The starting design here is a nanobody, the single-domain kind of antibody, modelled against glutamate-ammonia-ligase adenylyltransferase from Pseudomonadota. That enzyme tunes nitrogen assimilation by attaching AMP to glutamine synthetase and removing it again, and the chain used as the target may be just one domain of it. The structures and binding effects described below are plausible, but all of them are computed predictions, not measurements.

The target chain: MIAHPEWLTELESQPPQADEWQHYAAWLQEALCNVSDEAGLMRELRLFRRRIMVRIAWAQTLALVTEESILQQLSYLAETLIVAARDWLYDACCREWERRAMRRAKRNRC

The starting nanobody: EVQLVESGGGLVQAGGSLRLFCAASGFTVSDAMMAWLRQAPGKRREWVALITKNGSTIYADSVKDRFTISRDNAKNTVSLQMNSLKPEDTAIYFCARHSRMLYDLWGQGTQVTVSS

In silico complex, binder last:
């Protein structure tokens, strides 16, 4: 059973292009915009990685891109995932500190 | 009645410039990633430029430094400024909305012809 049969339809109708790695950050940012906890972050990162790996495998199998492009895409994918996780966790840490500061300010007023 | 309508295409001599416009209705352009794509005779449709929700832009290598995508949130339009046009830029140009790694809404396209 295919877990994501819609990905095959997408690949047939809109096949990968050699320079689509330039979209990875924007695509991942869109996927993460409504994620509110670390479990959701890890789930979305794993899903994104898998979806891009399927696109890369499709492009490689159909010879749509060069071997050099495949290596570049894998490198950009890894970088994109690491940067997104770092940035999300940093923002989550900042939100926690803001909540603590707000609670302390509220208690001091009372 | 979500739709995209392109305009501004035409015939231009090599080295010339054109500006394409894409008017959106039924949604706000700043809430989505928007793109221009093109399809030359006998070729697959290819992306040309993308503008993200926060305004960052990405260009195909073949048009980098010659084309500029921009967005006018007040008019709910996306535009493509095309400079230093070449005969190989001849194509039907499409405006599209991009979501979840797919183009899920297309305009009808506008023809750009660059003569030598």
């Amino acid at each position: 059973m295919i877990a994501h049969p819609e990905w095959l339809t997408e690949l047939e109708s809109q096949p990968p292009q050699a320079d689509e790695w330039q979209h990875y950050a924007a695509w991942l940012q869109e996927a993460l915009c409504n994620v509110s906890d670390e479990a959701g972050l890890m789930r979305e990162l794993r899903l994104f990685r898998r979806r891009i790996m399927v696109r890369i495998a499709w492009a490689q199998t159909l010879a749509l891109v060069t071997e050099e492009s495949i290596l570049q895409q894998l490198s950009y994918l890894a970088e994109t995932l690491i940067v997104a996780a770092r940035d999300w966790l940093y923002d989550a840490c900042c939100r926690e500190w803001e909540r603590r500061a707000m609670r302390r300010a509220k208690r001091n007023r009372c | 009645e979500v739709q995209l309508v392109e305009s501004g295409g035409g015939l231009v001599q090599a080295g010339g410039s054109l500006r394409l416009f894409c008017a959106a209705s039924g949604f706000t352009v700043s809430d989505a990633m928007m793109a221009w794509l093109r399809q030359a005779p006998g070729k697959r449709r290819e992306w040309v430029a993308l503008i993200t929700k926060n305004g960052s832009t990405i260009y195909a290598d073949s048009v980098k430094d010659r084309f500029t995508i921009s967005r006018d949130n007040a008019k709910n339009t996306v535009s493509l400024q095309m400079n230093s046009l070449k005969p190989e830029d001849t194509a039907i140009y499409f405006c599209a909305r991009h979501s979840r790694m797919l183009y899920d809404l297309w305009g009808q396209g506008t023809q750009v012809t660059v003569s030598s």

Residues are numbered straight along each chain as shown, not by an antibody scheme. In the starting model, the nanobody sits on a mostly helical face of the target. Its third loop, CDR3, does much of the work. Binder His98 hydrogen-bonds to target Trp27 and rests against it, Met101 nestles among target Trp27, Arg51, Ile52 and Arg55, and Leu102 meets target Glu10. The backbones of Arg100 and Tyr103 add hydrogen bonds, the first to target Glu30 and Arg51, the second to target Gln14. From CDR2, Leu50 and Ile58 lean on target His23, with Ile58 also reaching Gln22. Framework residue Trp47 covers target Gln17, Asp19 and His23, and Arg44 touches Pro15. One awkward note is binder Asp61, which sits near target Asp19, negative beside negative.

Each round edited the parent sequence, meaning the best design so far. A variant replaced the parent only if it was predicted to bind better.

Round 1 was a single edit, L50W. Leu50, in CDR2, lay against target His23, and the edit swapped its compact greasy side chain for a large aromatic one. The short version for L50W: likely much worse binding. The parent sequence stayed as it was. The model could not place the variant on the target with any confidence, so there are no new contacts to read. A plausible reason is size, since tryptophan is far bulkier than leucine.

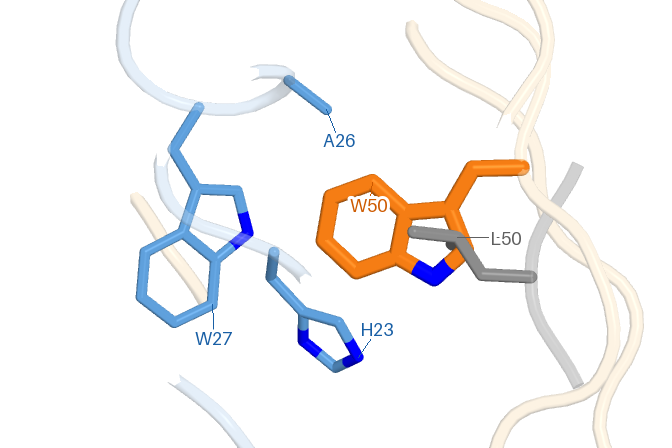
L50W in close-up, with the old side chain in gray, the new one in orange, and target residues His23, Ala26 and Trp27 in blue. The close-ups each come from a single predicted structure, whose polar contacts are dashed; the text follows the consensus of the predictions, so the two can differ.

Round 2 combined L50Y, R100Y and Y103L. Leu50 was again the residue against target His23. Arg100 held target Glu30 and Arg51 through its backbone, and Tyr103 both packed against target Gln14 and hydrogen-bonded to it, also through its backbone. By the model's reckoning, the L50Y, R100Y, Y103L variant was a weaker binder than the parent sequence, which was therefore kept. No trustworthy placement came out of the modelling. With three edits made together, the blame can't be assigned to any one of them.

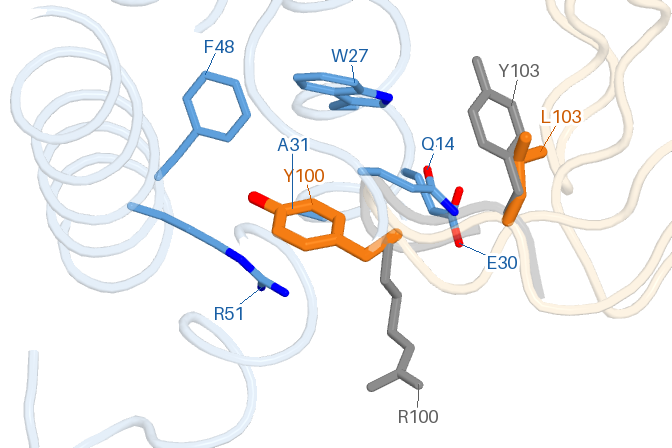
R100Y and Y103L in close-up, with target residues Gln14, Trp27, Glu30, Ala31, Phe48 and Arg51.

Round 3 tried T52F. Thr52, in CDR2, only grazed target Ala26, and the edit put a large aromatic ring where a small polar side chain had been. With T52F introduced, the predicted verdict for binding was a large impairment, and the parent sequence carried on unchanged. The model again lost its grip on how the two proteins fit together. The likeliest reading is that phenylalanine is too big for a spot facing a residue as small as alanine.

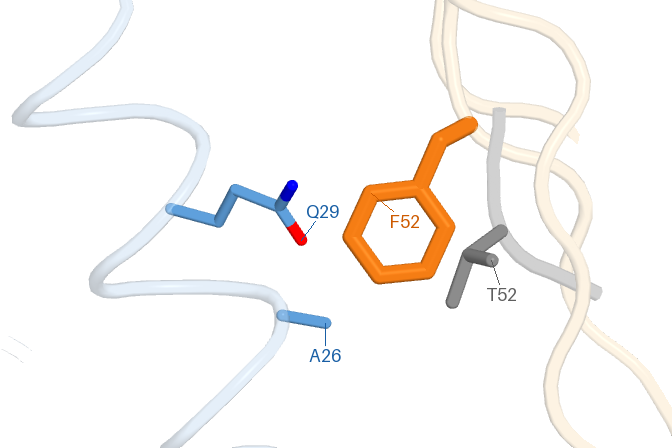
T52F in close-up, with target residues Ala26 and Gln29.

Round 4 brought K53R, S99I and M101I. Lys53 in CDR2 and Ser99 in CDR3 each came only marginally close to target Glu30, while Met101 was well buried among target Trp27, Arg51, Ile52 and Arg55. The computed verdict on the three together was essentially unchanged binding, so the parent sequence was retained. Arg53 gained a salt bridge to target Glu30, a natural match of opposite charges, and the uneasy closeness of binder Asp61 to target Asp19 disappeared. Against that, Ile99 made no lasting contact, Ile101 kept only Trp27 and Arg51, and the backbone of Arg100 let go of both Glu30 and Arg51. Perhaps the gains and losses cancelled out.

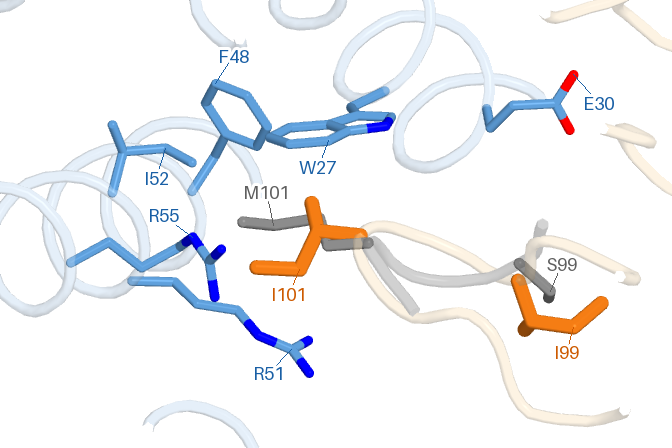
S99I and M101I in close-up, with target residues Trp27, Glu30, Phe48, Arg51, Ile52 and Arg55.

Round 5 joined L50K, L102I and Y103D. In the parent, Leu50 lay on target His23, Leu102 on target Glu10, and Tyr103 on target Gln14, with its backbone hydrogen bond. The short version for L50K, L102I and Y103D: likely much worse binding. None of the three was carried forward. The model offered no reliable arrangement of the complex. Two of the edits put a charge where an uncharged side chain had been in contact, which may have hurt, but the round can't show which edit mattered.

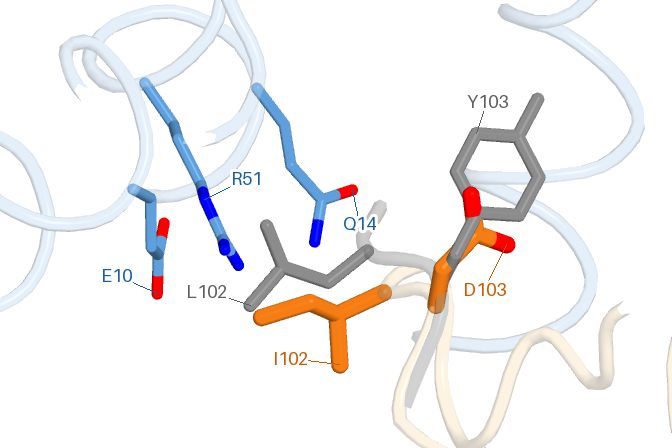
L102I and Y103D in close-up, the variant laid onto the earlier design's pose, with target residues Glu10, Gln14 and Arg51.

Round 6 was M101V, a trim of the side chain that sat among target Trp27, Arg51, Ile52 and Arg55. By the model's reckoning, the M101V variant was a far weaker binder than the parent sequence, which stayed in place. The binding position could no longer be predicted with confidence. Valine is still greasy but shorter than methionine, so lost reach is a reasonable guess.

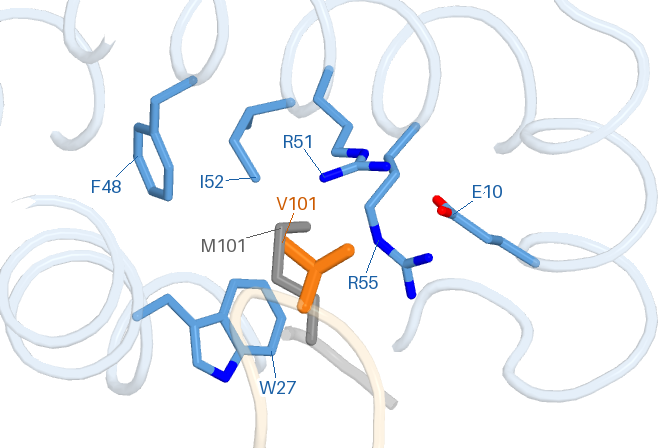
M101V in close-up, with target residues Glu10, Trp27, Phe48, Arg51, Ile52 and Arg55.

Round 7 edited the neighbourhood of the same tryptophan with H98E. His98 hydrogen-bonded to target Trp27 and packed against it, and the edit replaced its ring with a negatively charged side chain. With H98E introduced, the predicted verdict for binding was improvement, and H98E became part of the parent sequence. Glu98 kept both kinds of contact with Trp27. Elsewhere, binder Trp47 now reached target Gln22 and Leu102 reached Gln14, while Arg44 gave up Pro15 and Asp61 no longer crowded Asp19. Easing that clash of like charges may have helped, though the contacts don't settle the matter.

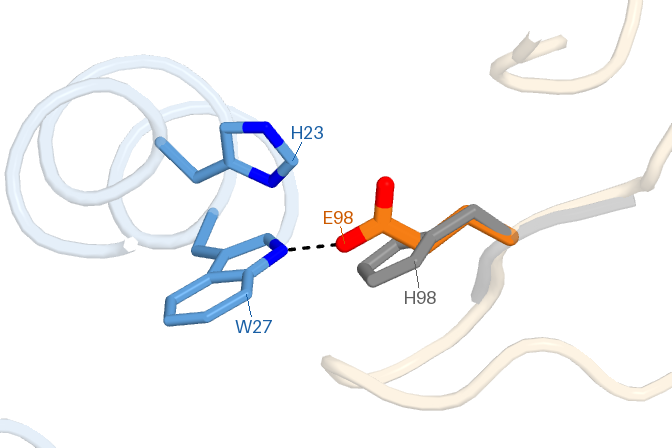
H98E in close-up, with target residues His23 and Trp27.

Round 8 built on that parent with M33I. Met33, in CDR1, packed against target Ala26 and Glu30, and isoleucine offered a branched greasy side chain in place of a straight one. The computed verdict on M33I was reduced binding, so Met33 stayed. Ile33 touched the same two target residues, but the backbone hydrogen bond from binder Arg100 to target Glu30 was gone. Losing it may account for the drop.

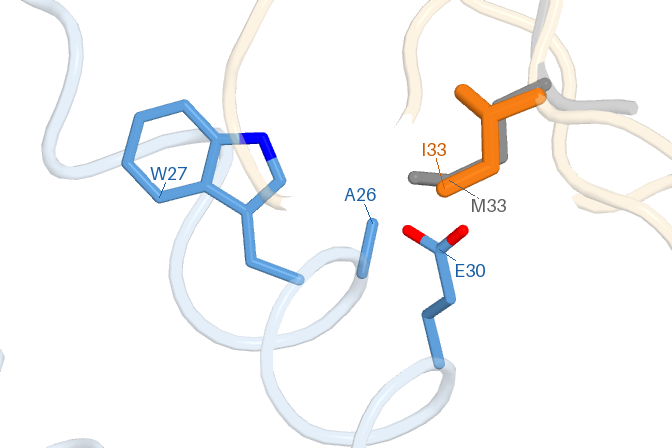
M33I in close-up, with target residues Ala26, Trp27 and Glu30.

Round 9 was S99K. Ser99 sat at the fringe of target Glu30, and the edit held out a positive charge towards that negative residue. The short version for S99K: likely no real change. The parent sequence kept its serine. Lys99 came no closer to Glu30 than Ser99 had, so the opposite charges were apparently not put to use.

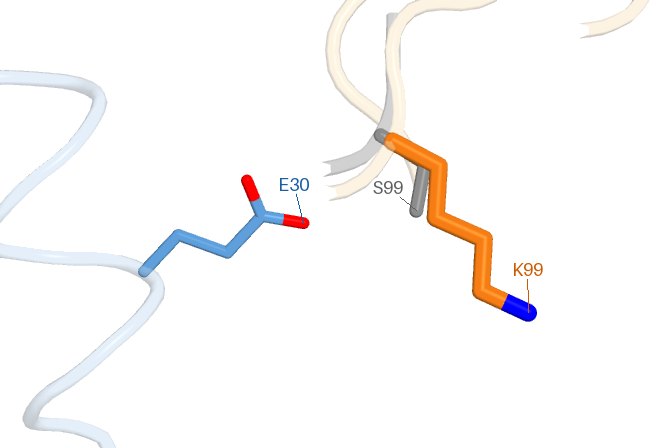
S99K in close-up, with target residue Glu30.

Round 10 returned to position 33 with company: M33I, K53I and R100G. Met33 packed on target Ala26 and Glu30, Lys53 skirted Glu30, and the backbone of Arg100 hydrogen-bonded to Glu30 and Arg51. By the model's reckoning, the M33I, K53I, R100G variant was a stronger binder than the parent sequence, and all three edits were carried forward. Ile33 now also touched target Trp27, Ile53 settled against Glu30, and Gly100 kept both backbone hydrogen bonds. Nearby, binder Thr52 packed on Ala26, and Asn54 packed on target Gln29 and bonded to it through its backbone. Trp47 lost Asp19 and Met101 lost Arg55. M33I alone had been predicted to hurt this same parent, so the gain depended on one or both of its partners, but the round doesn't separate them.

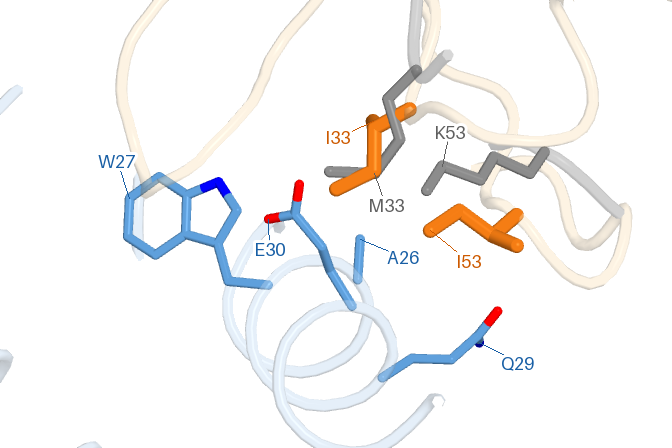
M33I and K53I in close-up, with target residues Ala26, Trp27, Gln29 and Glu30.

Round 11 was T52A. By now Thr52 packed on target Ala26, and the edit made it smaller and removed its polar group. With T52A introduced, the predicted verdict for binding was improvement, and alanine joined the parent sequence. Ala52 still packed on Ala26, and its neighbour Ile53 gained contact with target Cys33, although Glu98 no longer packed on Trp27. A small, nonpolar side chain plausibly suits this tight spot, which also fits the poor showing of phenylalanine there.

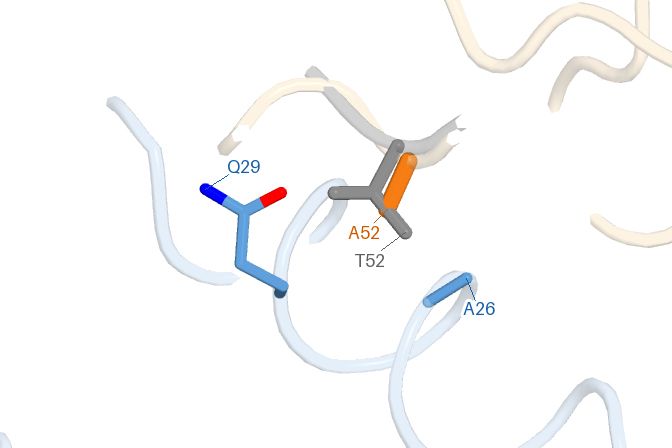
T52A in close-up, with target residues Ala26 and Gln29.

Round 12 was Y59K. Tyr59, at the edge of CDR2, had only a marginal contact with target Gln22, and the edit exchanged its aromatic ring for a flexible positive chain. The computed verdict on Y59K was essentially unchanged binding, and the parent sequence kept its tyrosine. Lys59 had the same marginal contact with Gln22. A residue this far out probably has little influence either way.

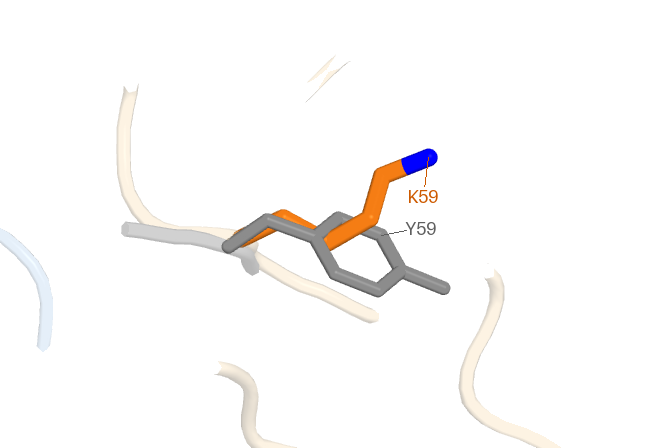
Y59K in close-up, with no target residue close enough to be drawn.

Round 13 grouped I33L, G100L and Y103S. Ile33 packed on target Ala26, Trp27 and Glu30, while Gly100 and Tyr103 contributed backbone hydrogen bonds, Gly100 to Glu30 and Arg51, Tyr103 to Gln14. The short version for I33L, G100L and Y103S: likely much worse binding. All three were dropped. The modelling gave no dependable view of the interface, and the edits came as a set, so the cause stays open.

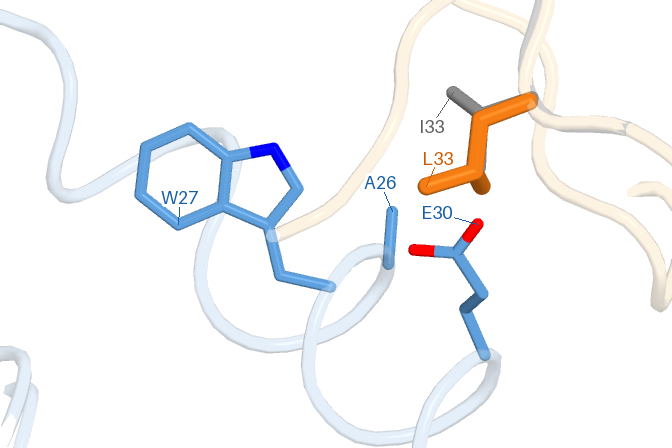
I33L in close-up, the variant laid onto the earlier design's pose, with target residues Ala26, Trp27 and Glu30.

Round 14 was M101S. In the current parent, Met101 was surrounded by target Trp27, Phe48, Arg51 and Ile52, and serine is both shorter and polar. By the model's reckoning, the M101S variant was a far weaker binder than the parent sequence, so methionine remained. Once more the predicted fit fell apart. Serine can't offer the greasy bulk that methionine held against Trp27, Phe48 and Ile52, which is the probable reason.

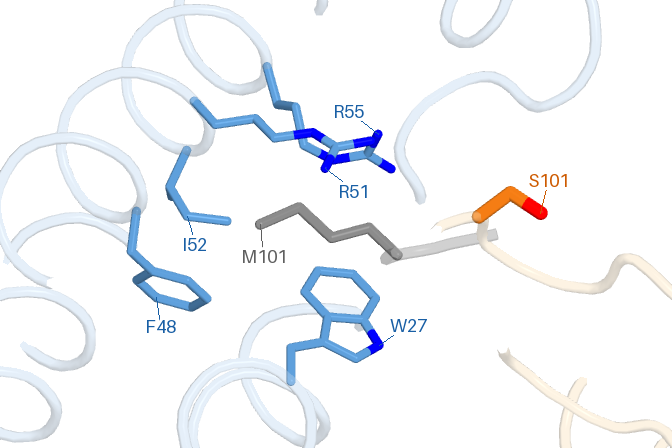
M101S in close-up, the variant laid onto the earlier design's pose, with target residues Trp27, Phe48, Arg51, Ile52 and Arg55.

Round 15 tested L50Y on its own. Leu50 now packed on both target His23 and Ala26. With L50Y introduced, the predicted verdict for binding was a large impairment, and leucine was kept. This time the contacts could be read. Tyr50 packed on His23 and hydrogen-bonded to it, but Ala26 was lost. Binder Trp47 regained Asp19, with a hydrogen bond as well, and Glu98 again packed on Trp27, yet Glu98 lost its hydrogen bond to His23 and Ile53 lost Cys33. The bulkier, more polar tyrosine seems to have cost more than its new bond returned.

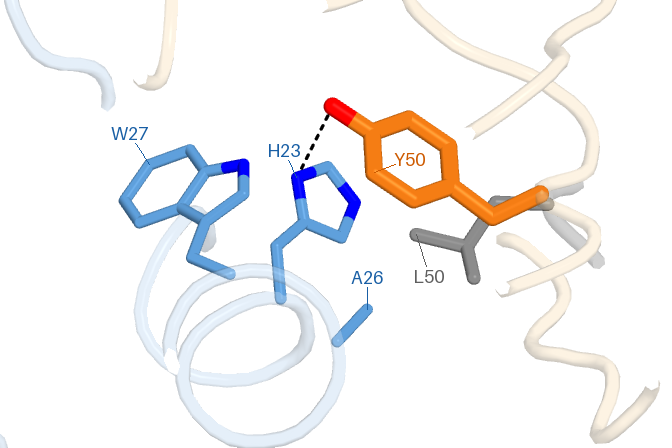
L50Y in close-up, with target residues His23, Ala26 and Trp27.

Round 16 was L102M. Leu102 packed on target Glu10 and Gln14, and methionine is a similarly greasy but more flexible stand-in. The computed verdict on L102M was essentially unchanged binding, so the parent sequence held. Met102 touched the same two residues, while Glu98 packed on Trp27 again and Met101 reached Arg55. The likeness of the two side chains probably explains the tie.

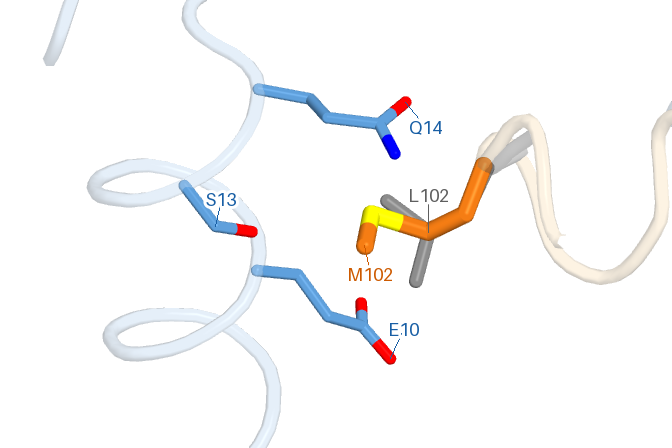
L102M in close-up, with target residues Glu10, Ser13 and Gln14.

Round 17 was G100K. Gly100 held target Glu30 and Arg51 through its backbone, and the edit added a long, positively charged side chain. The short version for G100K: likely no real change. Glycine stayed. Lys100 made the same two backbone hydrogen bonds, which suggests that the side chain itself counts for little here.

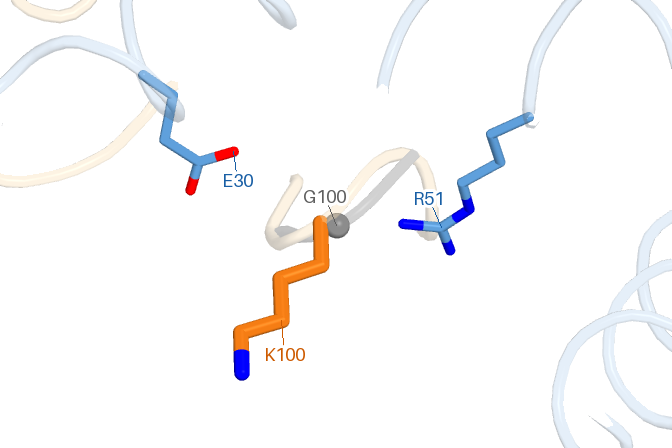
G100K in close-up, with target residues Glu30 and Arg51.

That leaves the parent from round 11 as the best design overall. It differs from the starting nanobody by M33I, T52A, K53I, H98E and R100G, and it is predicted to bind far better than the start.

The best design: EVQLVESGGGLVQAGGSLRLFCAASGFTVSDAIMAWLRQAPGKRREWVALIAINGSTIYADSVKDRFTISRDNAKNTVSLQMNSLKPEDTAIYFCARESGMLYDLWGQGTQVTVSS

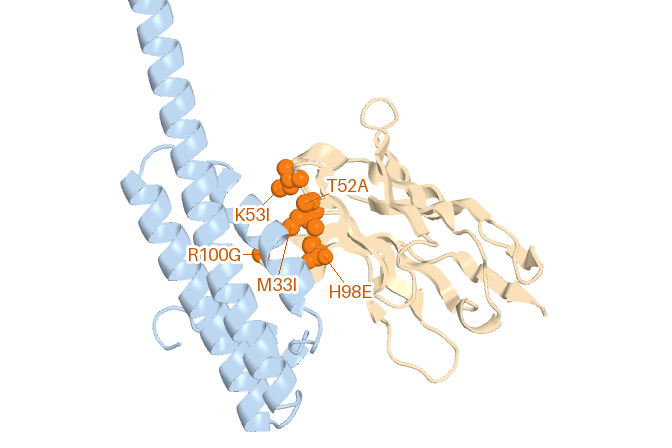
The whole final complex, with the target in pale blue, the binder in pale orange, and the side chains that differ from the start shown as orange spheres.

What does this target want from a binder? The predictions favor a greasy core around target Trp27, and binder position 101 is its clearest anchor. Methionine fills it well, while valine and serine were each predicted to be far worse alone. Isoleucine passed only in a mixed set that came out level. Position 50 favors leucine against His23 and Ala26. Tryptophan and tyrosine each failed there alone, and lysine failed in company, so large or charged side chains look risky. Position 52 wants something small, with alanine ahead of threonine and phenylalanine far behind.

Position 98 favors glutamate, which in the final model hydrogen-bonds to target His23 and Trp27. Positions 33 and 53 carry isoleucine in the best design, but that advice is softer, because M33I looked harmful alone and K53I was never tested by itself. At position 100 the backbone hydrogen bonds to Glu30 and Arg51 matter more than the side chain, since glycine and lysine came out level. At 102, leucine and methionine serve equally well against Glu10 and Gln14. Tyrosine is the cautious choice at 103, where every replacement came in a losing set, though never alone. Positions 59 and 99 look tolerant, and adding a positive charge at either one brought no predicted gain.